An arginine on a helix of DNA damage-inducible protein I stands out in this site, because both chains of the starting antibody Fv reach it. All structures and binding outcomes here are computational estimates, and none has been measured.

Target sequence: MFVELIYDKRNFAGLPGARETILNELTKRMQRIFPEAEVRVKPMMTLPAINTDASKHEKELISRTVQEMFEEADMWLTEE

Starting design: VH: EVTLKESGPALVKPTQTLTLTCTFSGFSHALKIMTVGWIRQPPGKALEWLANIHGNDDKFYNPSLKNRLTISKDTSKNQVVLTMTNMDPVDTATYYCARVFLGRFNVWGQGTMVTVSS VL: DIQMTQSPSSLSASVGDRVTITCLASEDISKYLAWYQQKPGKAPKLLIYAAELLESGVPSRFSGSGSGTDYTLTISSLQPEDFATYYCQQMYNDHATFGGGTKVEIK

Backbone model:
Amino acid sequence: MFVELIYDKRNFAGLPGARETILNELTKRMQRIFPEAEVRVKPMMTLPAINTDASKHEKELISRTVQEMFEEADMWLTEE
Amino acid sequence: EVTLKESGPALVKPTQTLTLTCTFSGFSHALKIMTVGWIRQPPGKALEWLANIHGNDDKFYNPSLKNRLTISKDTSKNQVVLTMTNMDPVDTATYYCARVFLGRFNVWGQGTMVTVSS
Amino acid sequence: DIQMTQSPSSLSASVGDRVTITCLASEDISKYLAWYQQKPGKAPKLLIYAAELLESGVPSRFSGSGSGTDYTLTISSLQPEDFATYYCQQMYNDHATFGGGTKVEIK
Repeated sequence: MFVELIYDKRNFAGLPGARETILNELTKRMQRIFPEAEVRVKPMMTLPAINTDASKHEKELISRTVQEMFEEADMWLTEE
Repeated sequence: EVTLKESGPALVKPTQTLTLTCTFSGFSHALKIMTVGWIRQPPGKALEWLANIHGNDDKFYNPSLKNRLTISKDTSKNQVVLTMTNMDPVDTATYYCARVFLGRFNVWGQGTMVTVSS
Repeated sequence: DIQMTQSPSSLSASVGDRVTITCLASEDISKYLAWYQQKPGKAPKLLIYAAELLESGVPSRFSGSGSGTDYTLTISSLQPEDFATYYCQQMYNDHATFGGGTKVEIK
């Protein structure tokens, strides 16, 4: 299984190191539900998308996990 | 968790400018990492998208209304502001702000009714 | 800009009926399509995103399908709480467009 998050870099322009930070957090959250998942992130100037070979039910879980991750951004997206 | 609330006048006279504010609560980085949209709905009619603003301040407008709309944000107040000029009675509607995530409006405010009349 | 043609504009149905609502996009939107339910006096509620994925907490009797320009929302067995207005919405090109809505009424 692979999970690739295409994220909209327009929403992270003021946050240096955002790609690596997003990758690290997404990898942690994905490995809790799919321990063997290969996780990738791709910054683009487009609306975000999730590319995966997962089944429909697995895609729904992946999407919910990604949504929760960004709703909890204060816990992992700190620049101090 | 992110929540949204619209605020602004309930009544506007024709030709006046409407200013609506969407206030966010939930976390400190909300407007830097979030796309926010405005949608309206005239009574008994369909939903109509007005504008989106991205975390980097890129802005997109409904082409039929572009000359009348301005969207902006104030990250220090966790607010997004919509301004609509030259209001007319046909602009009477409920106005919503909403969070955009993965091409959808996944969190909506409760809406605010704006009536345009003399 | 991308036009969304939603049909029917209204329908009457009974509890237990299978209901099908369609949206036609004026160009390929690559499954960047969402479905919303709206009850009177309330904000819309997201049901389906990415054309086919079920939002958390939405009953499994709701399903979405389609690709390219043609998209369908199906309610497999209509329940009393499903009498509402339904909208499709695309956001393929950083602009959003809603369909005209489908009002589902008690027969």

Binder residues carry H: (heavy chain) or L: (light chain), while target residues, including that arginine, Arg10, have no prefix. Numbering is sequential along each chain and follows no antibody scheme. Each trial alters the parent, the best design so far.

## Trial 1

What do H:p.Gly55Leu, H:p.Asp58Trp, H:p.Leu102Met and L:p.Tyr49Leu do together?

Prediction: The variant is a far poorer predicted binder, with no reliable placement on the target. In the parent, the H:Gly55 backbone hydrogen-bonds to Asn11, and L:Tyr49 to Ser63. Leucine may crowd the first contact and lacks a hydroxyl for the second.

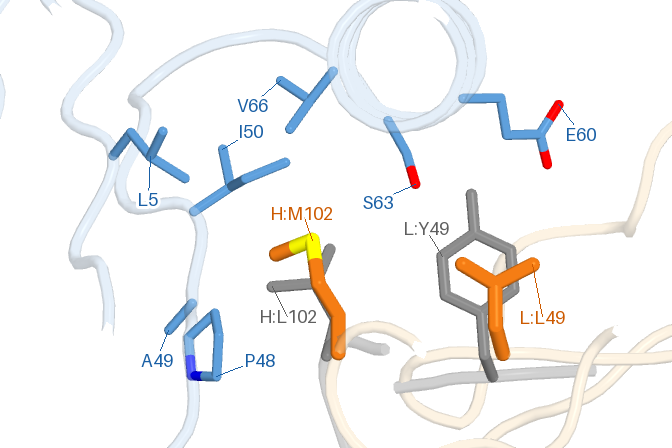
H:p.Leu102Met and L:p.Tyr49Leu near Pro48 and Ser63, with old side chains gray, new ones orange and target residues blue. Only one of the repeated predictions is pictured each time, with dashes for its possible hydrogen bonds; a bond that most other predictions lack is treated as absent in the text.

## Trial 2

How do H:p.Met34Arg and H:p.Phe60Pro fare?

Prediction: Predicted binding is about the same, so the parent stays. Both old residues only graze the target. H:Arg34 hydrogen-bonds to the Phe70 backbone and Arg10 gains polar contacts, but H:Ser28 loses its bonds to Asp74, perhaps cancelling the gains.

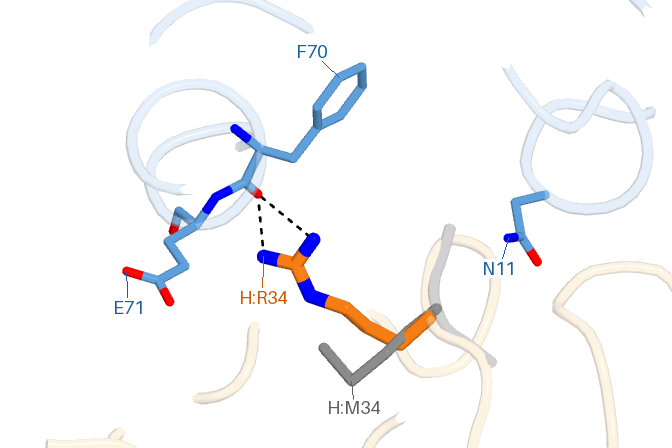
H:p.Met34Arg with Asn11, Phe70 and Glu71.

## Trial 3

What follows from H:p.Ser28Thr, H:p.Ile33Val, H:p.Thr35Arg and H:p.Asp58Asn?

Prediction: They are predicted to weaken binding, and the pose is uncertain. Arginine may be too long where H:Thr35 hydrogen-bonds to Asn11, and valine offers less surface than H:Ile33 to Phe12 and Leu77.

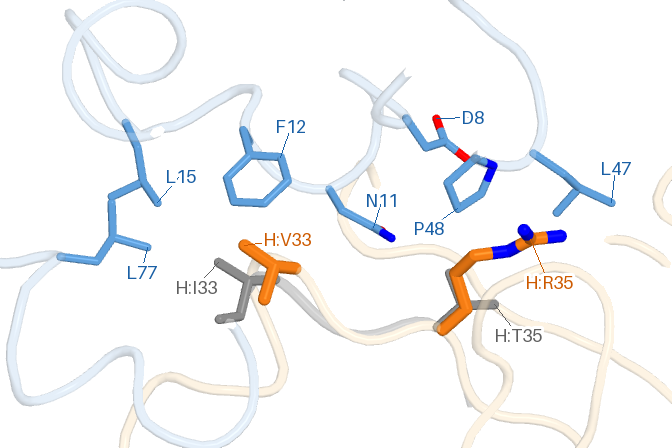
H:p.Ile33Val and H:p.Thr35Arg laid onto the parent's pose, with Asn11, Phe12 and Leu77.

## Trial 4

What is the effect of H:p.His54Tyr with L:p.Met91Lys?

Prediction: This is a better predicted binder and becomes the parent. H:Tyr54, in CDR-H2, lies against Asp8 as well as Arg10, plausibly because its ring is larger. L:Lys91 gives up the methionine's contact with Leu47, which L:Tyr32 now meets. H:Leu102 gains Ile50, and H:Arg104 moves its hydrogen bond from Gln67 to Ser63. Neither change can be credited alone.

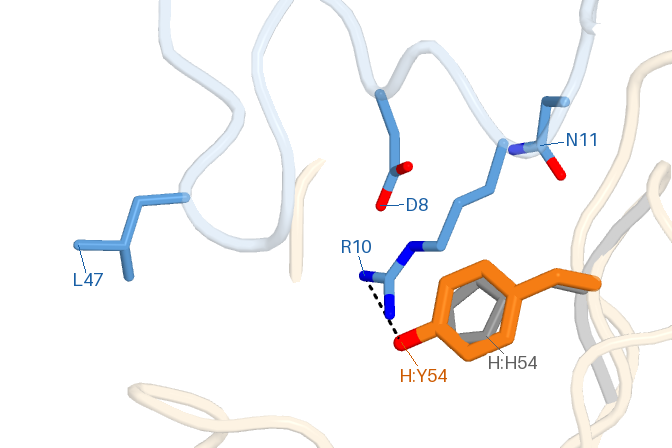
H:p.His54Tyr with Asp8, Arg10 and Asn11.

## Trial 5

How does the design respond to H:p.Lys32Glu, H:p.Tyr54Phe, H:p.Gly55Arg and H:p.Phe101Val?

Prediction: Binding is predicted to weaken greatly, and no dependable pose emerges. The parent's H:Phe101, in CDR-H3, rests against Val66, Gln67 and Phe70. Valine probably covers less of that helix, though the other changes may share the blame.

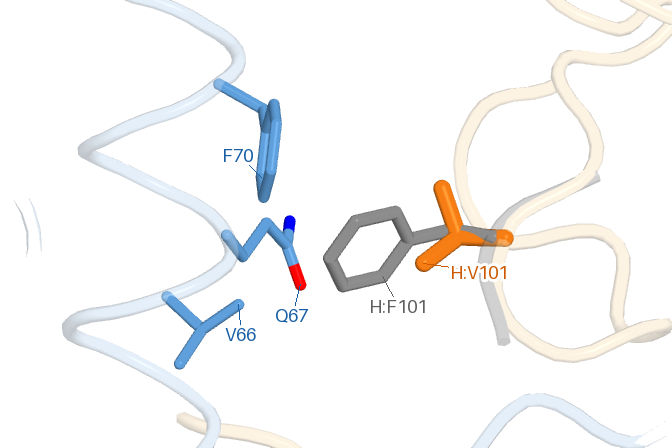
H:p.Phe101Val overlaid on the parent's pose, with Val66, Gln67 and Phe70.

## Trial 6

What happens with H:p.Phe27Tyr, H:p.Thr35Ser, H:p.Tyr54Lys and H:p.Phe60Trp?

Prediction: A much poorer predicted binder results, its contacts unresolved. In the parent, H:Phe27 meets Ala73 and Asp74, and H:Tyr54 lies against Arg10. Swapping the latter ring for a positive charge beside arginine is one possible cause.

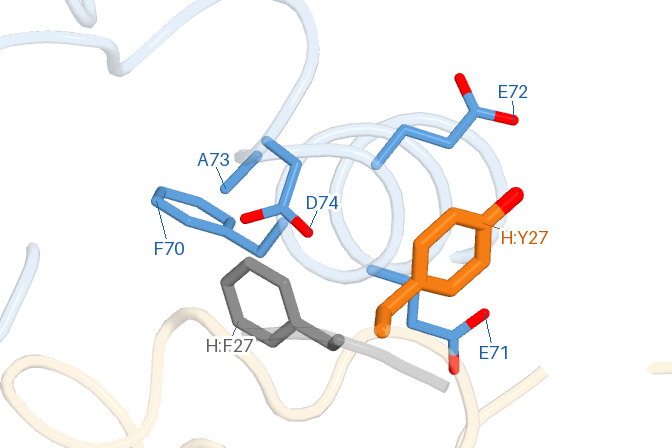
H:p.Phe27Tyr set on the parent's pose, with Ala73 and Asp74.

## Trial 7

Do H:p.Phe101Met and L:p.Tyr49His help or hurt?

Prediction: The pair is predicted to weaken binding sharply, leaving the placement unclear. Both old rings lie along the helix spanning Ser63 to Phe70. Flexible methionine and smaller histidine may match that surface less well.

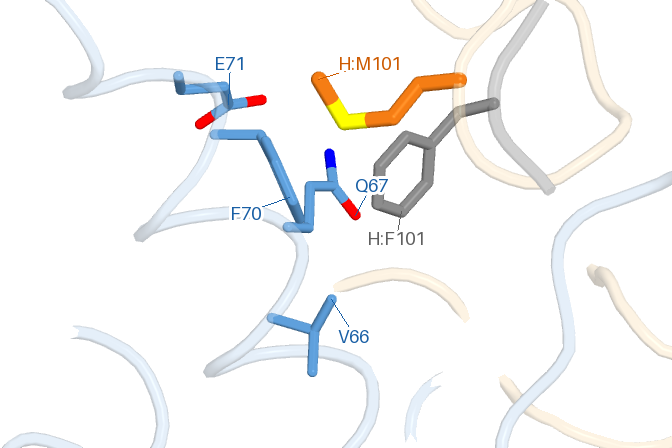
H:p.Phe101Met with Val66, Gln67 and Phe70.

## Trial 8

What comes of H:p.Gly55Val, H:p.Asp58Ile, H:p.Leu102Phe and H:p.Arg104Ser?

Prediction: They give a far poorer predicted binder without a trustworthy pose. Valine may crowd Asn11, isoleucine removes a negative charge beside Arg10, and serine may not reach Ser63 as H:Arg104 does.

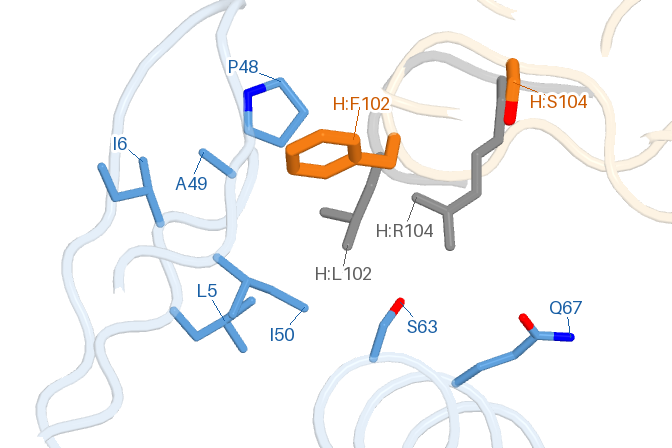
H:p.Leu102Phe and H:p.Arg104Ser laid onto the parent's pose, with Pro48, Ile50 and Ser63.

## Trial 9

How do H:p.Thr35Phe and H:p.Gly55Asn affect the design?

Prediction: Predicted binding weakens greatly, and the complex is poorly defined. Both old residues hydrogen-bond to Asn11, so larger side chains may obstruct a close approach there.

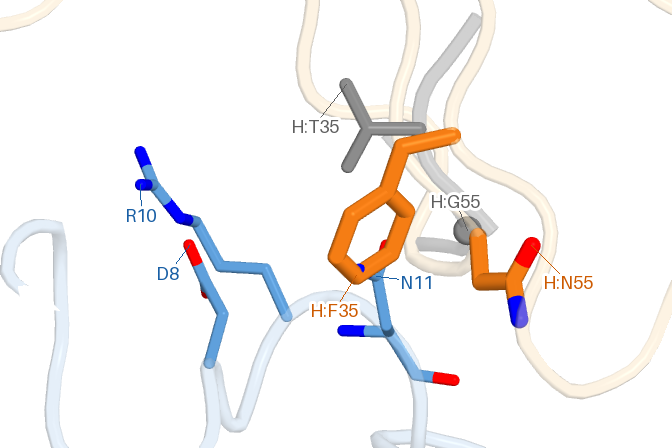
H:p.Gly55Asn and H:p.Thr35Phe overlaid on the parent's pose, with Asp8, Arg10 and Asn11.

## Trial 10

What about H:p.Tyr54Phe with H:p.Leu102Phe?

Prediction: The variant is a much poorer predicted binder. H:Phe54 still meets Asp8 and Arg10. H:Phe102 keeps Pro48 but exchanges Ile50 for Leu5, Ala49 and Val66, while hydrogen bonds from H:Arg104 to Ser63 and H:His29 to Asp74 disappear. The added bulk may shift the fit, or the missing tyrosine hydroxyl may matter.

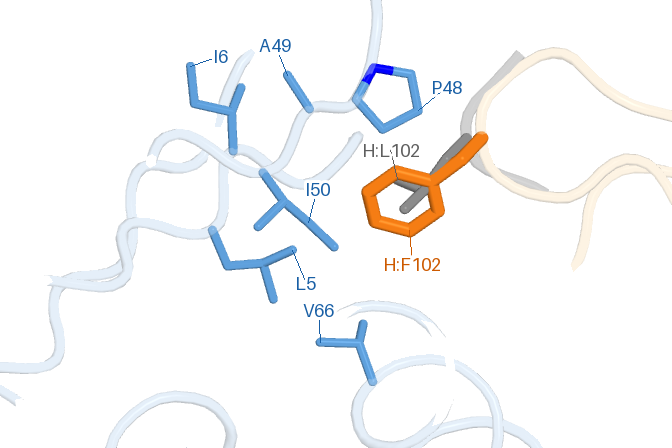
H:p.Leu102Phe with Leu5, Pro48, Ile50 and Val66.

## Trial 11

Where do H:p.Ser28Arg, H:p.His29Ser, H:p.Tyr54His and H:p.Leu102Gln lead?

Prediction: Predicted binding is essentially unchanged, and the parent is kept. The CDR-H1 changes forfeit hydrogen bonds to Asp74. In possible compensation, H:His54 bonds to Asp8, and H:Gln102 bonds to the Ile6 backbone while staying against Pro48.

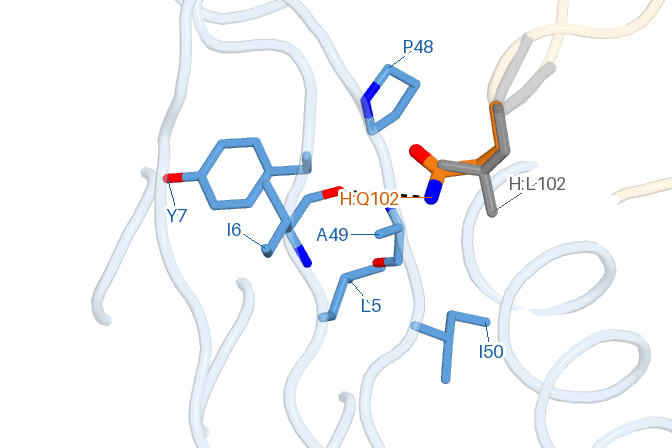
H:p.Leu102Gln with Ile6, Pro48 and Ile50.

## Trial 12

What results from H:p.Asn56Glu and L:p.Tyr32Trp?

Prediction: These are predicted to weaken binding severely, with no settled pose. H:Asn56 pairs backbone to backbone with Arg10, and L:Tyr32 hydrogen-bonds to the backbone of Leu47 and Pro48. Tryptophan, bulkier and without a hydroxyl, may not reproduce that fit.

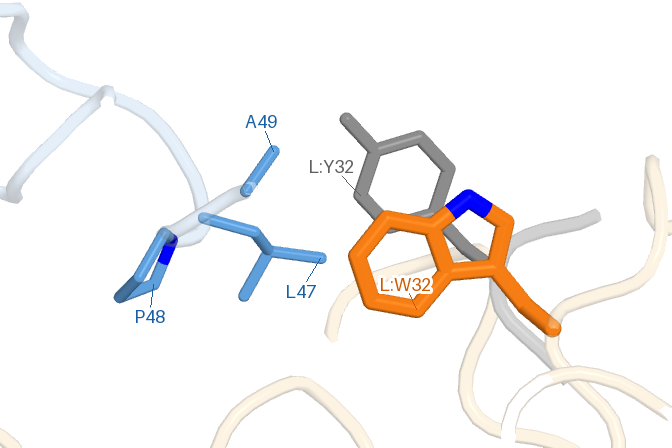
L:p.Tyr32Trp with Leu47, Pro48 and Ala49.

## Trial 13

How do H:p.Gly55Thr, H:p.Asp58Ser, H:p.Arg99Lys and L:p.Ser56Arg compare with the parent?

Prediction: This far poorer predicted binder cannot be placed reliably. Threonine may crowd Asn11, and lysine may disturb the salt bridge from H:Arg99 to Glu71. L:Ser56 sits against Arg64, which could repel an incoming arginine.

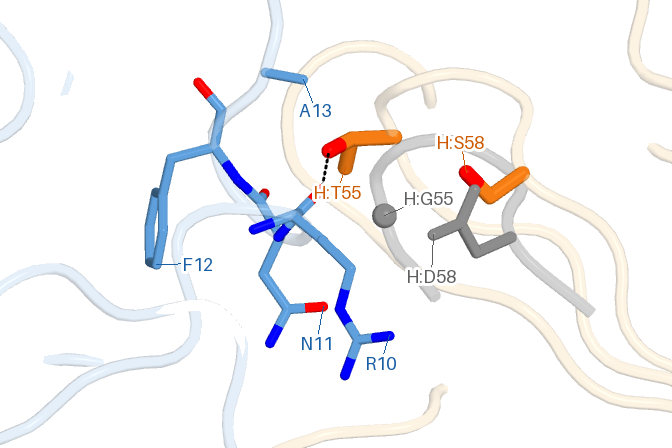
H:p.Gly55Thr and H:p.Asp58Ser with Arg10 and Asn11.

## Trial 14

What do H:p.Gly55Ala and H:p.Asn56Asp bring?

Prediction: Binding is predicted to weaken. Yet the backbone bonds to Asn11 and Arg10 persist, and H:Asp58 gains a salt bridge to Arg10. The contacts do not explain this result.

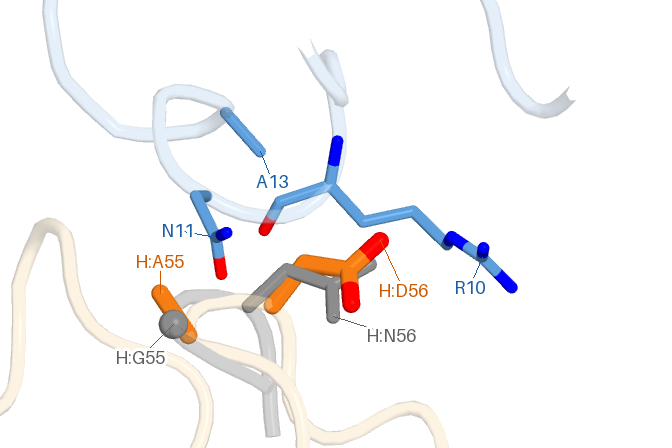
H:p.Asn56Asp and H:p.Gly55Ala with Arg10, Asn11 and Ala13.

## Trial 15

How does the combination of H:p.Phe101Trp, H:p.Leu102Tyr, L:p.Glu52Asp and L:p.Tyr92Glu fare?

Prediction: It makes a poorer predicted binder. H:Trp101 and L:Asp52 preserve the old contacts, H:Tyr102 trades Ile50 for Leu5, Ile6 and Ala49, and L:Glu92 only brushes Leu47. Replacing a ring with a charge beside that hydrophobic residue may contribute.

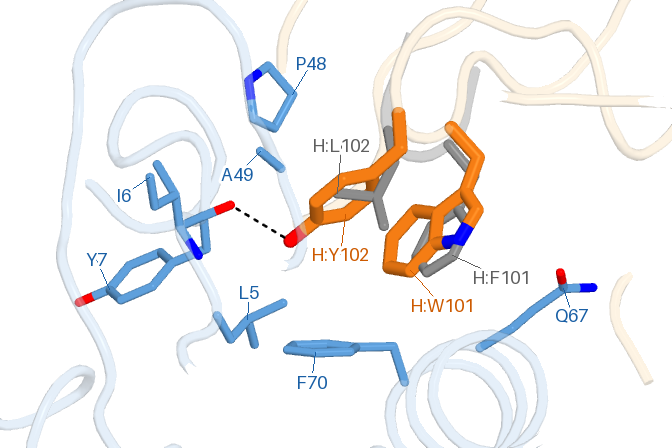
H:p.Leu102Tyr and H:p.Phe101Trp with Ile6, Pro48, Gln67 and Phe70.

## Trial 16

What follows from H:p.Ala30Ser, H:p.Ile33His, H:p.Gly103Asn and L:p.Asp94Glu?

Prediction: The changes are predicted to strengthen binding and are carried forward. H:His33 keeps the contacts with Phe12 and Leu77 and adds hydrogen bonds to Glu79 and the Asn11 backbone. H:Asn103 bonds to the Thr46 backbone and rests against Pro48, which glycine only grazes. L:Glu94 retains the Arg10 salt bridge and reaches Thr46, while H:Ser30, like the alanine, makes no lasting contact. The additions may together outweigh hydrogen bonds lost at Asp74.

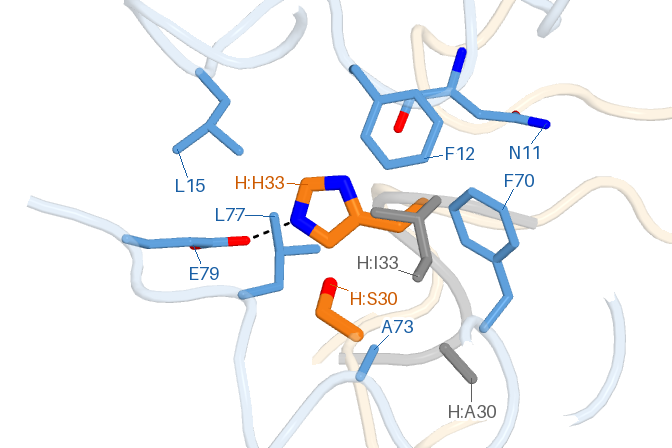
H:p.Ile33His and H:p.Ala30Ser with Asn11, Phe12, Leu77 and Glu79.

## What the target favors

The best design combines the changes of trials 4 and 16. It is a far better predicted binder than the start, with a moderately confident modelled interface.

Final design: VH: EVTLKESGPALVKPTQTLTLTCTFSGFSHSLKHMTVGWIRQPPGKALEWLANIYGNDDKFYNPSLKNRLTISKDTSKNQVVLTMTNMDPVDTATYYCARVFLNRFNVWGQGTMVTVSS VL: DIQMTQSPSSLSASVGDRVTITCLASEDISKYLAWYQQKPGKAPKLLIYAAELLESGVPSRFSGSGSGTDYTLTISSLQPEDFATYYCQQKYNEHATFGGGTKVEIK

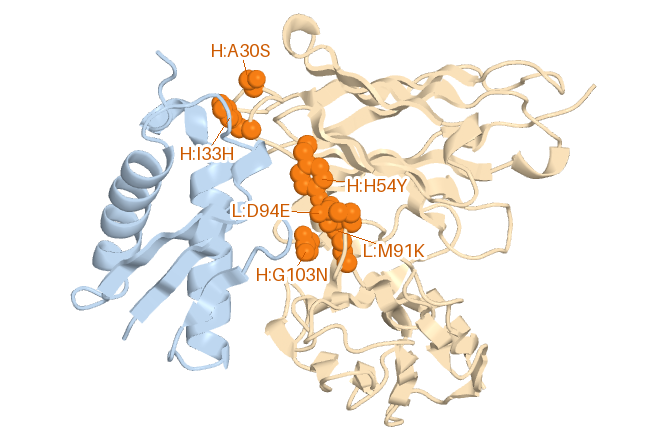
The whole final complex, with the target pale blue, the binder pale orange and side chains that differ from the start as orange spheres.

Because changes always come in groups, preferences at single positions are inferences. Around Arg10 and Asn11, the predictions favor compact H:Thr35 and H:Gly55, the backbone pairing of H:Asn56, a polar ring such as H:Tyr54, and acidic H:Asp58 and L:Glu94. Nearby, H:His33 both packs and hydrogen-bonds.

Along the helix from Lys56 to Phe70, they favor aromatic H:Phe101 and L:Tyr49, supported by H:Arg104 and CDR-L2. The stretch from Thr46 to Ile50 suits the rings of L:Tyr32 and L:Tyr92, polar H:Asn103 and medium-sized H:Leu102, where glutamine also appears tolerated.

The predictions argue against replacing H:Gly55, adding bulk at H:Thr35, putting an aromatic ring in place of H:Leu102, or exchanging the rings that line the helix and the Leu47 loop. Hydrogen bonds to Asp74 appear more dispensable, and extra contacts alone do not guarantee a better predicted binder.